User: The target is Carrier domain-containing protein from Streptomycetaceae: MDTPTLEGEIREFVLATVIDEMSLLTSRDGITDESPVTVEGLELDSLSLIELTLRLESRFGVEIPDADIEPLASLNLGQLVAEVARRGAKA
The starting minibinder is: MTLDDRLILVISLTFEAMPRIAADPARRARQDRLLAAVLAGRAGRLDRTGFRAILDRYIDEFAALRRRGEPIDPDAVLDMGDELARLP

The two are predicted to dock like this:
């Protein structure tokens, strides 16, 4: 039961990182799982997306090969969270 | 410190300079080279010892500037990208 879900933990980490570490957003107001990872959503660019993936790999023990980073830019927050969970959530 | 740790650190140290780079069309080609070099180095397509050494030198410089409260020069960030891009 229940306890925070893995996806919930990933989502919280992504938002905290984008707000507190990267200062790309000032708050999570208006952010939903449908928010784009890049413009008009989390506002990540190519280099900051690389940084986010490195932090996700470190925090959750997932592997995101470099060839898979660019496709992440086309996702929304919910899809990013699900993809991170799929890659090593239980590992 | 791993290579990934170095990348997180250098990107974090230089993050506030990146909008100034992105806003300047004259810097576009050098910005593209920096991105490509970072991706190539992470993928293991560049000399790993050289990649680490260049990152360490720029990390030391940028960290010292941030400790003193001095701004990071956008052109120094782009110089790093140019050096990385020249690795075999």
């Amino acid at each position: 039961m229940d306890t925070p879900t893995l996806e919930g933990e990933i989502r919280e980490f992504v938002l905290a990182t984008v707000i507190d570490e990267m200062s790309l957003l000032t708050s999570r107001d208006g952010i939903t799982d449908e928010s784009p990872v890049t413009v008009e959503g989390l506002e990540l660019d190519s280099l900051s997306l690389i940084e986010l993936t490195l932090r996700l790999e470190s925090r959750f023990g997932v592997e995101i090969p470099d060839a898979d980073i660019e496709p992440l830019a086309s996702l929304n927050l919910g899809q990013l969270v699900a993809e991170v969970a799929r890659r090593g959530a239980k590992a | 410190m791993t290579l990934d740790d170095r990348l997180i650190l250098v990107i974090s140290l230089t993050f506030e300079a990146m909008p100034r780079i992105a806003a300047d069309p004259a810097r576009r080609a050098r910005q593209d080279r920096l991105l490509a070099a970072v991706l190539a180095g992470r993928a293991g397509r560049l000399d790993r010892t050289g990649f680490r050494a260049i990152l360490d030198r720029y990390i030391d410089e940028f960290a010292a500037l941030r400790r003193r409260g001095e701004p990071i020069d956008p052109d120094a960030v782009l110089d790093m990208g140019d050096e990385l891009a020249r690795l075999p």
All structures and binding effects here are computed, not measured.

If Asp4Tyr goes into the binder, is the complex more or less stable?

Reply: Far less stable, by prediction. In the starting design, our first reference, binder Asp4 rests against target Leu54, near the like-charged Glu57. Tyrosine removes that charge, but its ring may be too bulky here. The mutant has no reliable pose to confirm this.

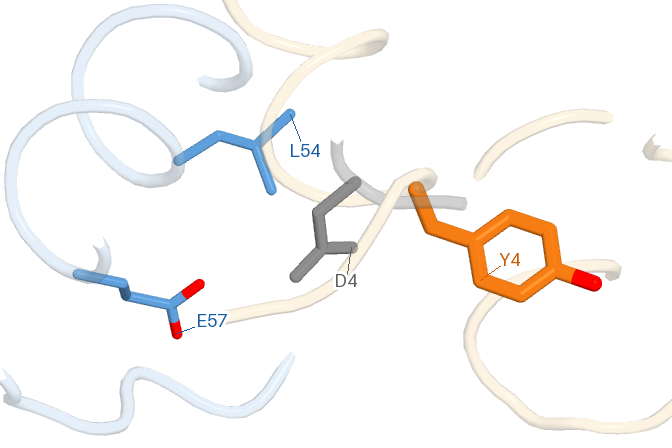
Asp4Tyr overlaid on the reference pose near target Leu54 and Glu57, with the old side chain gray, the new one orange and target residues blue. In every panel, a dashed line is a polar contact in that particular model; the text follows the consensus of the predictions, so the two can differ.

User: Would Leu7Tyr with Leu35Met hurt the binder's grip?

Reply: Yes, predicted binding weakens sharply. Binder Leu7 meets target Leu54, while binder Leu35 covers target Ser46 and Ile50. The mutant cannot be placed confidently; either edit could disturb this packing.

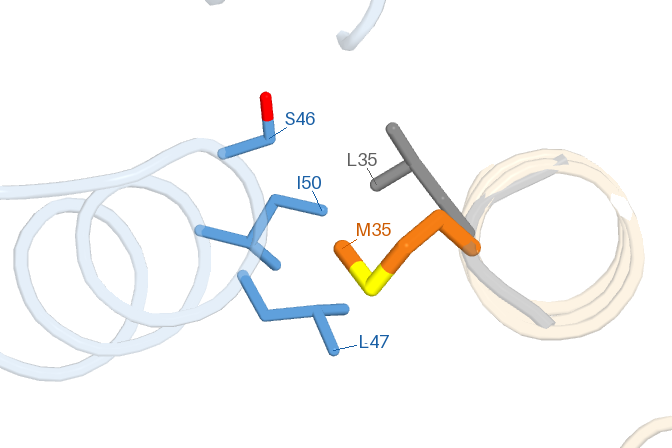
Leu35Met overlaid on the reference pose beside target Ser46, Leu47 and Ile50.

User: In what direction, if any, would Ile11Thr with Arg42Asp move binding?

Reply: Steeply downward in the prediction, leaving no dependable pose. Binder Ile11 lies against target Glu51, and binder Arg42 forms salt bridges with target Glu57 and Asp66. Aspartate could repel those acids, while threonine offers less nonpolar surface.

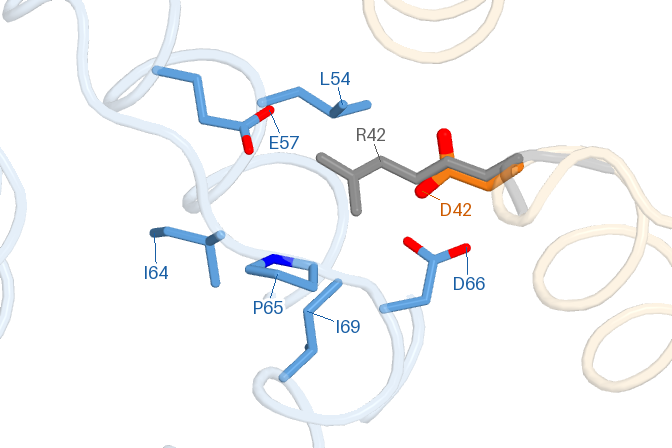
Arg42Asp overlaid on the reference pose near target Glu57, Ile64 and Asp66.

User: With Ser12Lys, is the complex more or less stable?

Reply: Much less stable, as modelled. Binder Ser12 hydrogen-bonds to target Glu51 and Arg55. Lysine could pair with the glutamate but may be too long to fit; the mutant's placement is uncertain.

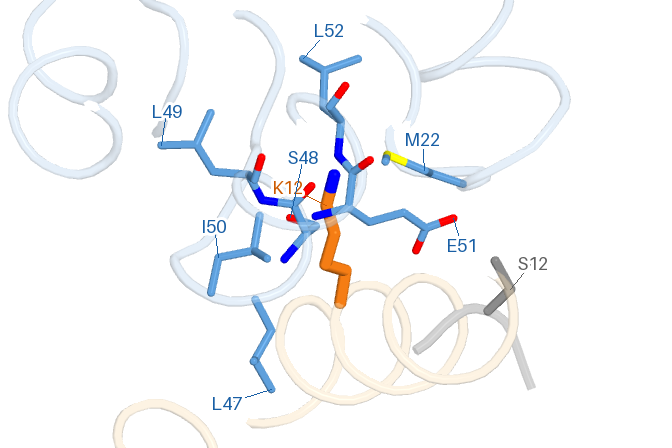
Ser12Lys overlaid on the reference pose near target Met22, Ser48 and Glu51.

User: Would Met18Arg hurt the grip?

Reply: No, it improves predicted binding. Met18, on the binder's first helix, leans on target Leu47. Arginine keeps that contact and adds a salt bridge to target Asp45, so its hydrocarbon stem and charged tip both seem useful. Binder Ile11 also gains contact with target Ile50. This mutant becomes the reference.

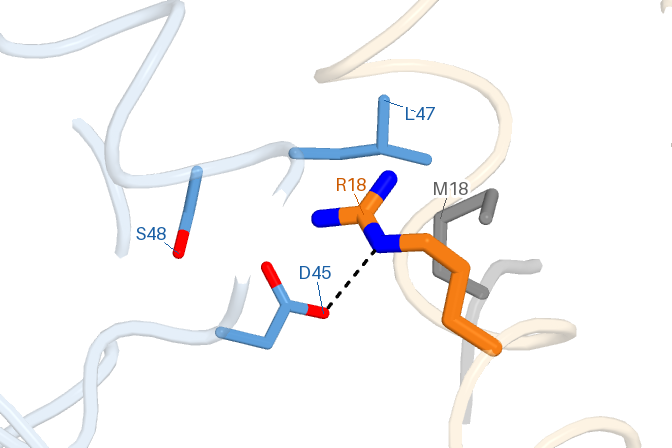
Met18Arg beside target Asp45, Leu47 and Ser48.

User: Which way, if any, would Arg18His with Leu39Ala move binding?

Reply: Far downward, by prediction, with no trustworthy pose. Histidine is shorter and mostly neutral, so it probably cannot keep the bridge to target Asp45. Alanine may also forfeit binder Leu39's packing against target Ile50 and Asp66.

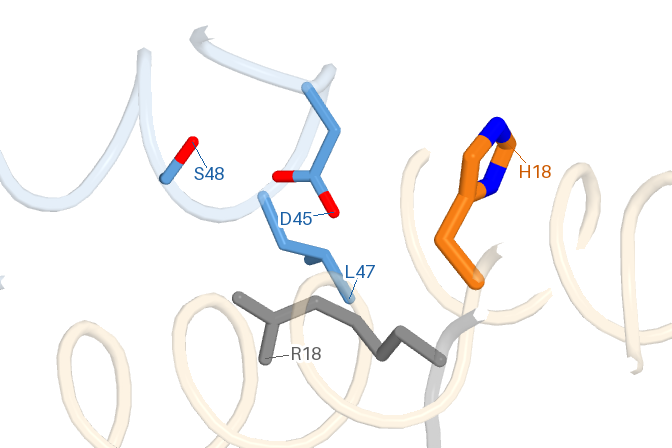
Arg18His overlaid on the reference pose near target Asp45, Leu47 and Ser48.

User: Do Ser12Ala and Leu39Arg together make the complex more or less stable?

Reply: Far less stable, as computed. Binder Ser12 only grazes target Glu51 in this reference, while binder Leu39 sits against target Ile50 and Asp66. Arginine may suit the nonpolar Ile50 poorly, but with paired edits and an unresolved pose, the cause stays open.

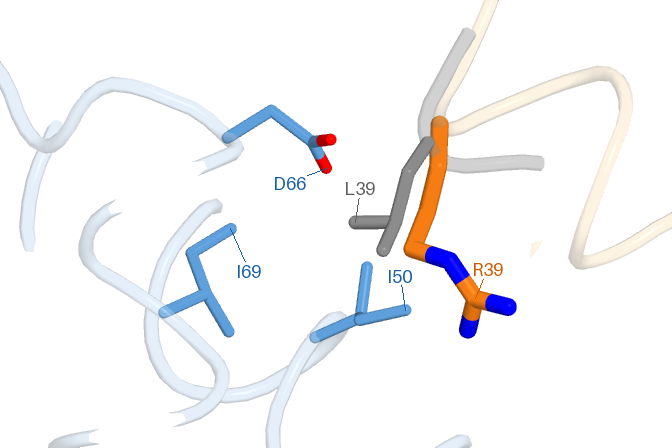
Leu39Arg beside target Ile50, Asp66 and Ile69.

User: Would Ile11Leu with Phe15Arg hurt the grip?

Reply: No, the predicted grip improves. Binder Leu11 keeps contact with target Leu47 and Glu51 but leaves Ile50. Binder position 15 gives up target Leu24 for a salt bridge to Glu51, a hydrogen bond to Glu21's backbone and packing against Met22, despite the target's positive Arg55 nearby.

Elsewhere, binder Arg18 trades its bridge to target Asp45 for a hydrogen bond to Ser48, and binder Gln31 and Leu35 reach target Leu47. The new polar contacts plausibly help, though neither edit is isolated. Both carry forward into the new reference.

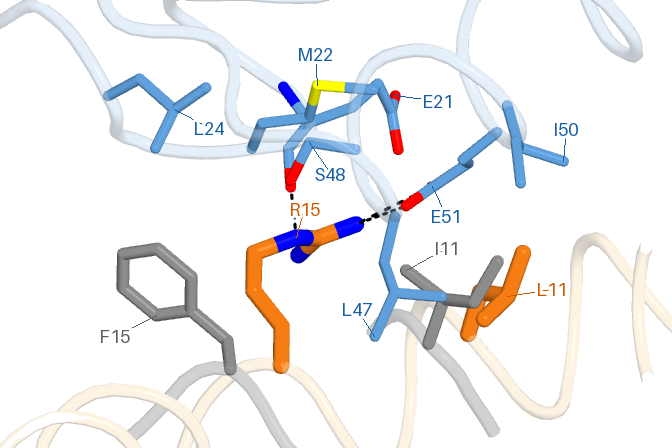
Ile11Leu and Phe15Arg among target Glu21, Met22, Leu24, Leu47 and Glu51.

User: In what direction, if any, would Ile8Val with Arg42His move binding?

Reply: Predicted binding stays about level. Binder Val8 preserves contact with target Leu54 and Arg55. Binder His42 still meets target Leu54 but loses the Glu57 salt bridge and the hydrogen bond to Ile64's backbone, suggesting these are dispensable here. Neither edit is kept.

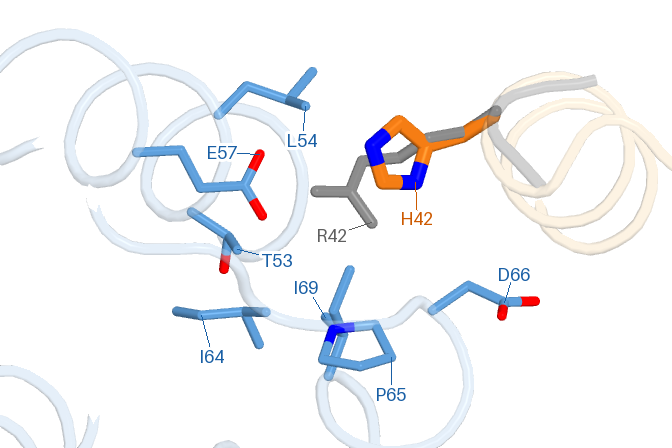
Arg42His near target Leu54, Glu57 and Ile64.

User: If Arg15Leu goes in, is the complex more or less stable?

Reply: Less stable, by prediction. Leucine retains packing against target Met22 but cannot bond to Glu51 or Glu21's backbone, which suggests arginine's charged tip matters. Binder Arg18 also switches from target Ser48 back to Asp45.

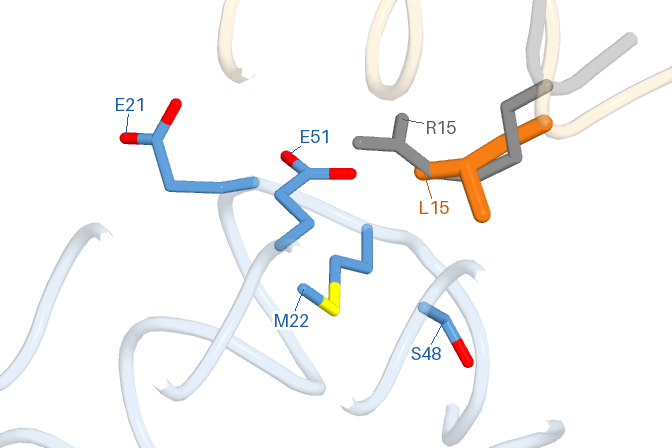
Arg15Leu beside target Glu21, Met22 and Glu51.

User: Would Leu11Ala with Arg15Ala hurt the grip?

Reply: Yes, modelled binding falls greatly, and no clear pose emerges. Alanines are probably too short to replace binder Leu11's packing against target Leu47 and Glu51, or binder Arg15's polar bonds.

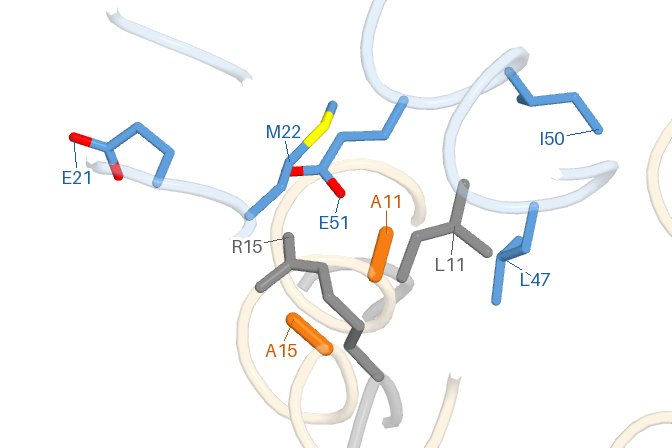
Leu11Ala and Arg15Ala near target Glu21, Met22, Leu47 and Glu51.

User: Which way, if any, would Ile8Arg with Leu11Phe move binding?

Reply: Sharply downward, as computed. Binder Ile8 lies against target Leu54 and Arg55, where arginine could face charge repulsion. Phenylalanine may crowd target Leu47 and Glu51. Without a reliable pose, both explanations remain inferences.

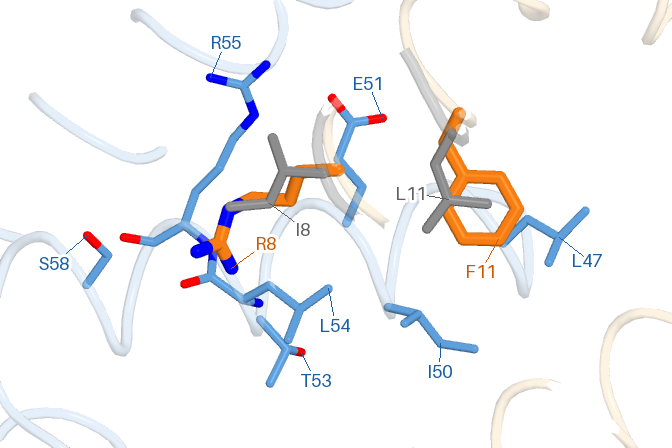
Ile8Arg and Leu11Phe overlaid on the reference pose near target Leu47, Glu51, Leu54 and Arg55.

User: With Leu11Tyr alone, is the complex more or less stable?

Reply: Far less stable in the prediction, with no settled placement. The space binder Leu11 fills beside target Leu47 and Glu51 may be too tight for an aromatic ring, consistent with the phenylalanine mutant.

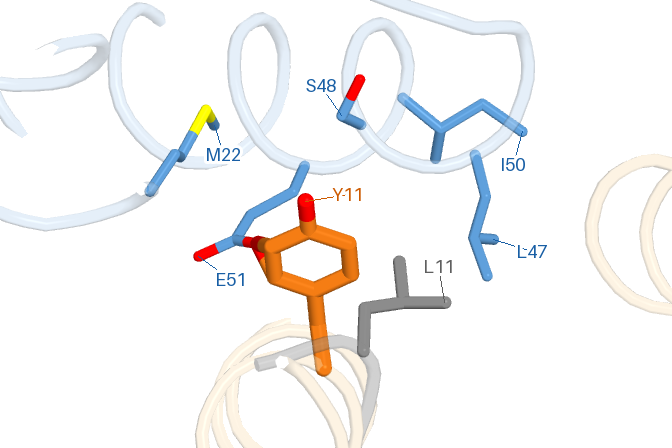
Leu11Tyr beside target Leu47, Ile50 and Glu51.

User: Would Arg15Tyr with Ala43Lys hurt the grip?

Reply: Yes, it is predicted to weaken greatly. Binder Tyr15 loses arginine's bonds and merely brushes target Glu21 and Ser23. Binder Lys43 meets target Asp66 more fully than alanine does. Binder Arg18 and Arg42 gain bridges to target Glu51 and Asp66, respectively, but contacts with target Ser46, Ser48 and Ile50 are lost. The added bridges apparently cannot compensate.

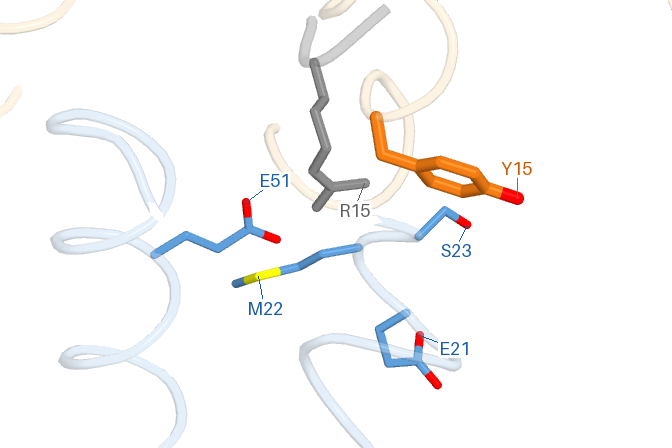
Arg15Tyr near target Glu21, Met22, Ser23 and Glu51.

User: In what direction, if any, would Leu34Pro with Leu39Lys move binding?

Reply: Far downward, as modelled. Binder position 34 loses its faint touch on target Leu47, and binder Gln31 leaves that residue too. Binder Lys39 still meets target Ile50 and Asp66. These modest changes hardly explain the drop; proline may distort the second helix, though lysine could contribute.

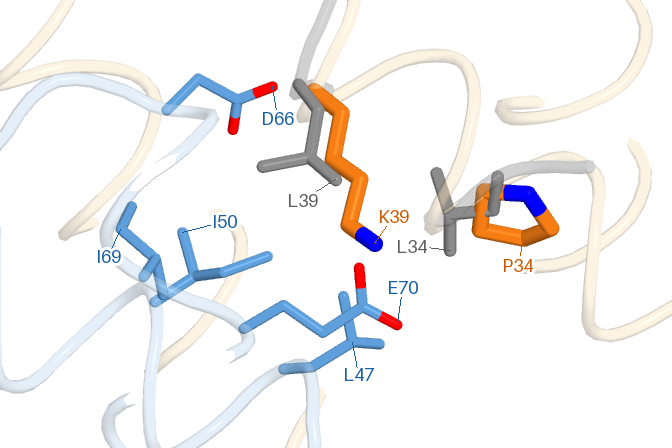
Leu34Pro and Leu39Lys near target Leu47, Ile50 and Asp66.

User: Does Ala22Met make the complex more or less stable?

Reply: About equally stable, by prediction. Neither side chain at this first-helix position holds a contact with the target, and the reference stays.

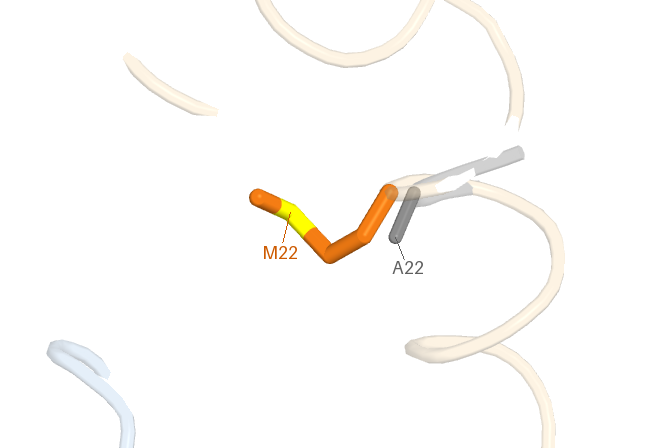
Ala22Met on the binder, with no target residue close enough to draw.

User: Would Thr2Ser hurt the grip?

Reply: No, binding is expected to hold steady. This binder loop position makes no lasting target contact with either side chain, and the edit is not kept.

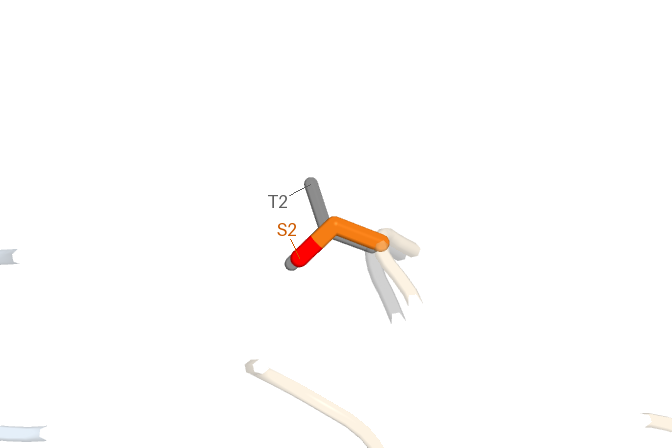
Thr2Ser on the binder, with no target residue within drawing range.

User: Which design comes out best overall?

Reply: The reference carrying Ile11Leu, Phe15Arg and Met18Arg, which has a confidently modelled interface and far better predicted binding than the start.

Its sequence is: MTLDDRLILVLSLTREARPRIAADPARRARQDRLLAAVLAGRAGRLDRTGFRAILDRYIDEFAALRRRGEPIDPDAVLDMGDELARLP

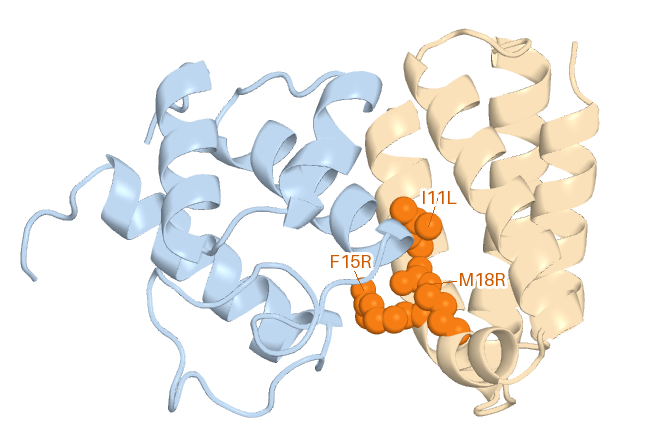
The final complex, with the target pale blue, the binder pale orange and the Ile11Leu, Phe15Arg and Met18Arg side chains as orange spheres.

User: What does this target want from a binder?

Reply: The predictions favor aliphatic packing over target Leu47, Ile50 and Leu54, supplied by binder Leu7, Ile8 and Leu11 on the first helix and Leu35, Val38 and Leu39 on the second. Beside that patch, they favor long, positive side chains that both pack and bond: binder Arg15 reaching target Glu51 and Glu21's backbone, and binder Arg18 reaching target Ser48 or Asp45. Binder Arg42 pairs with target Glu57, though histidine is tolerated there alongside valine at binder position 8.

On the binder, the predictions disfavor tyrosine at 4 or 11, lysine at 12 and leucine in place of Arg15. Paired edits also caution, less conclusively, against positive charge at 8 or 39, aspartate at 42, small side chains at 11, and proline within the second helix.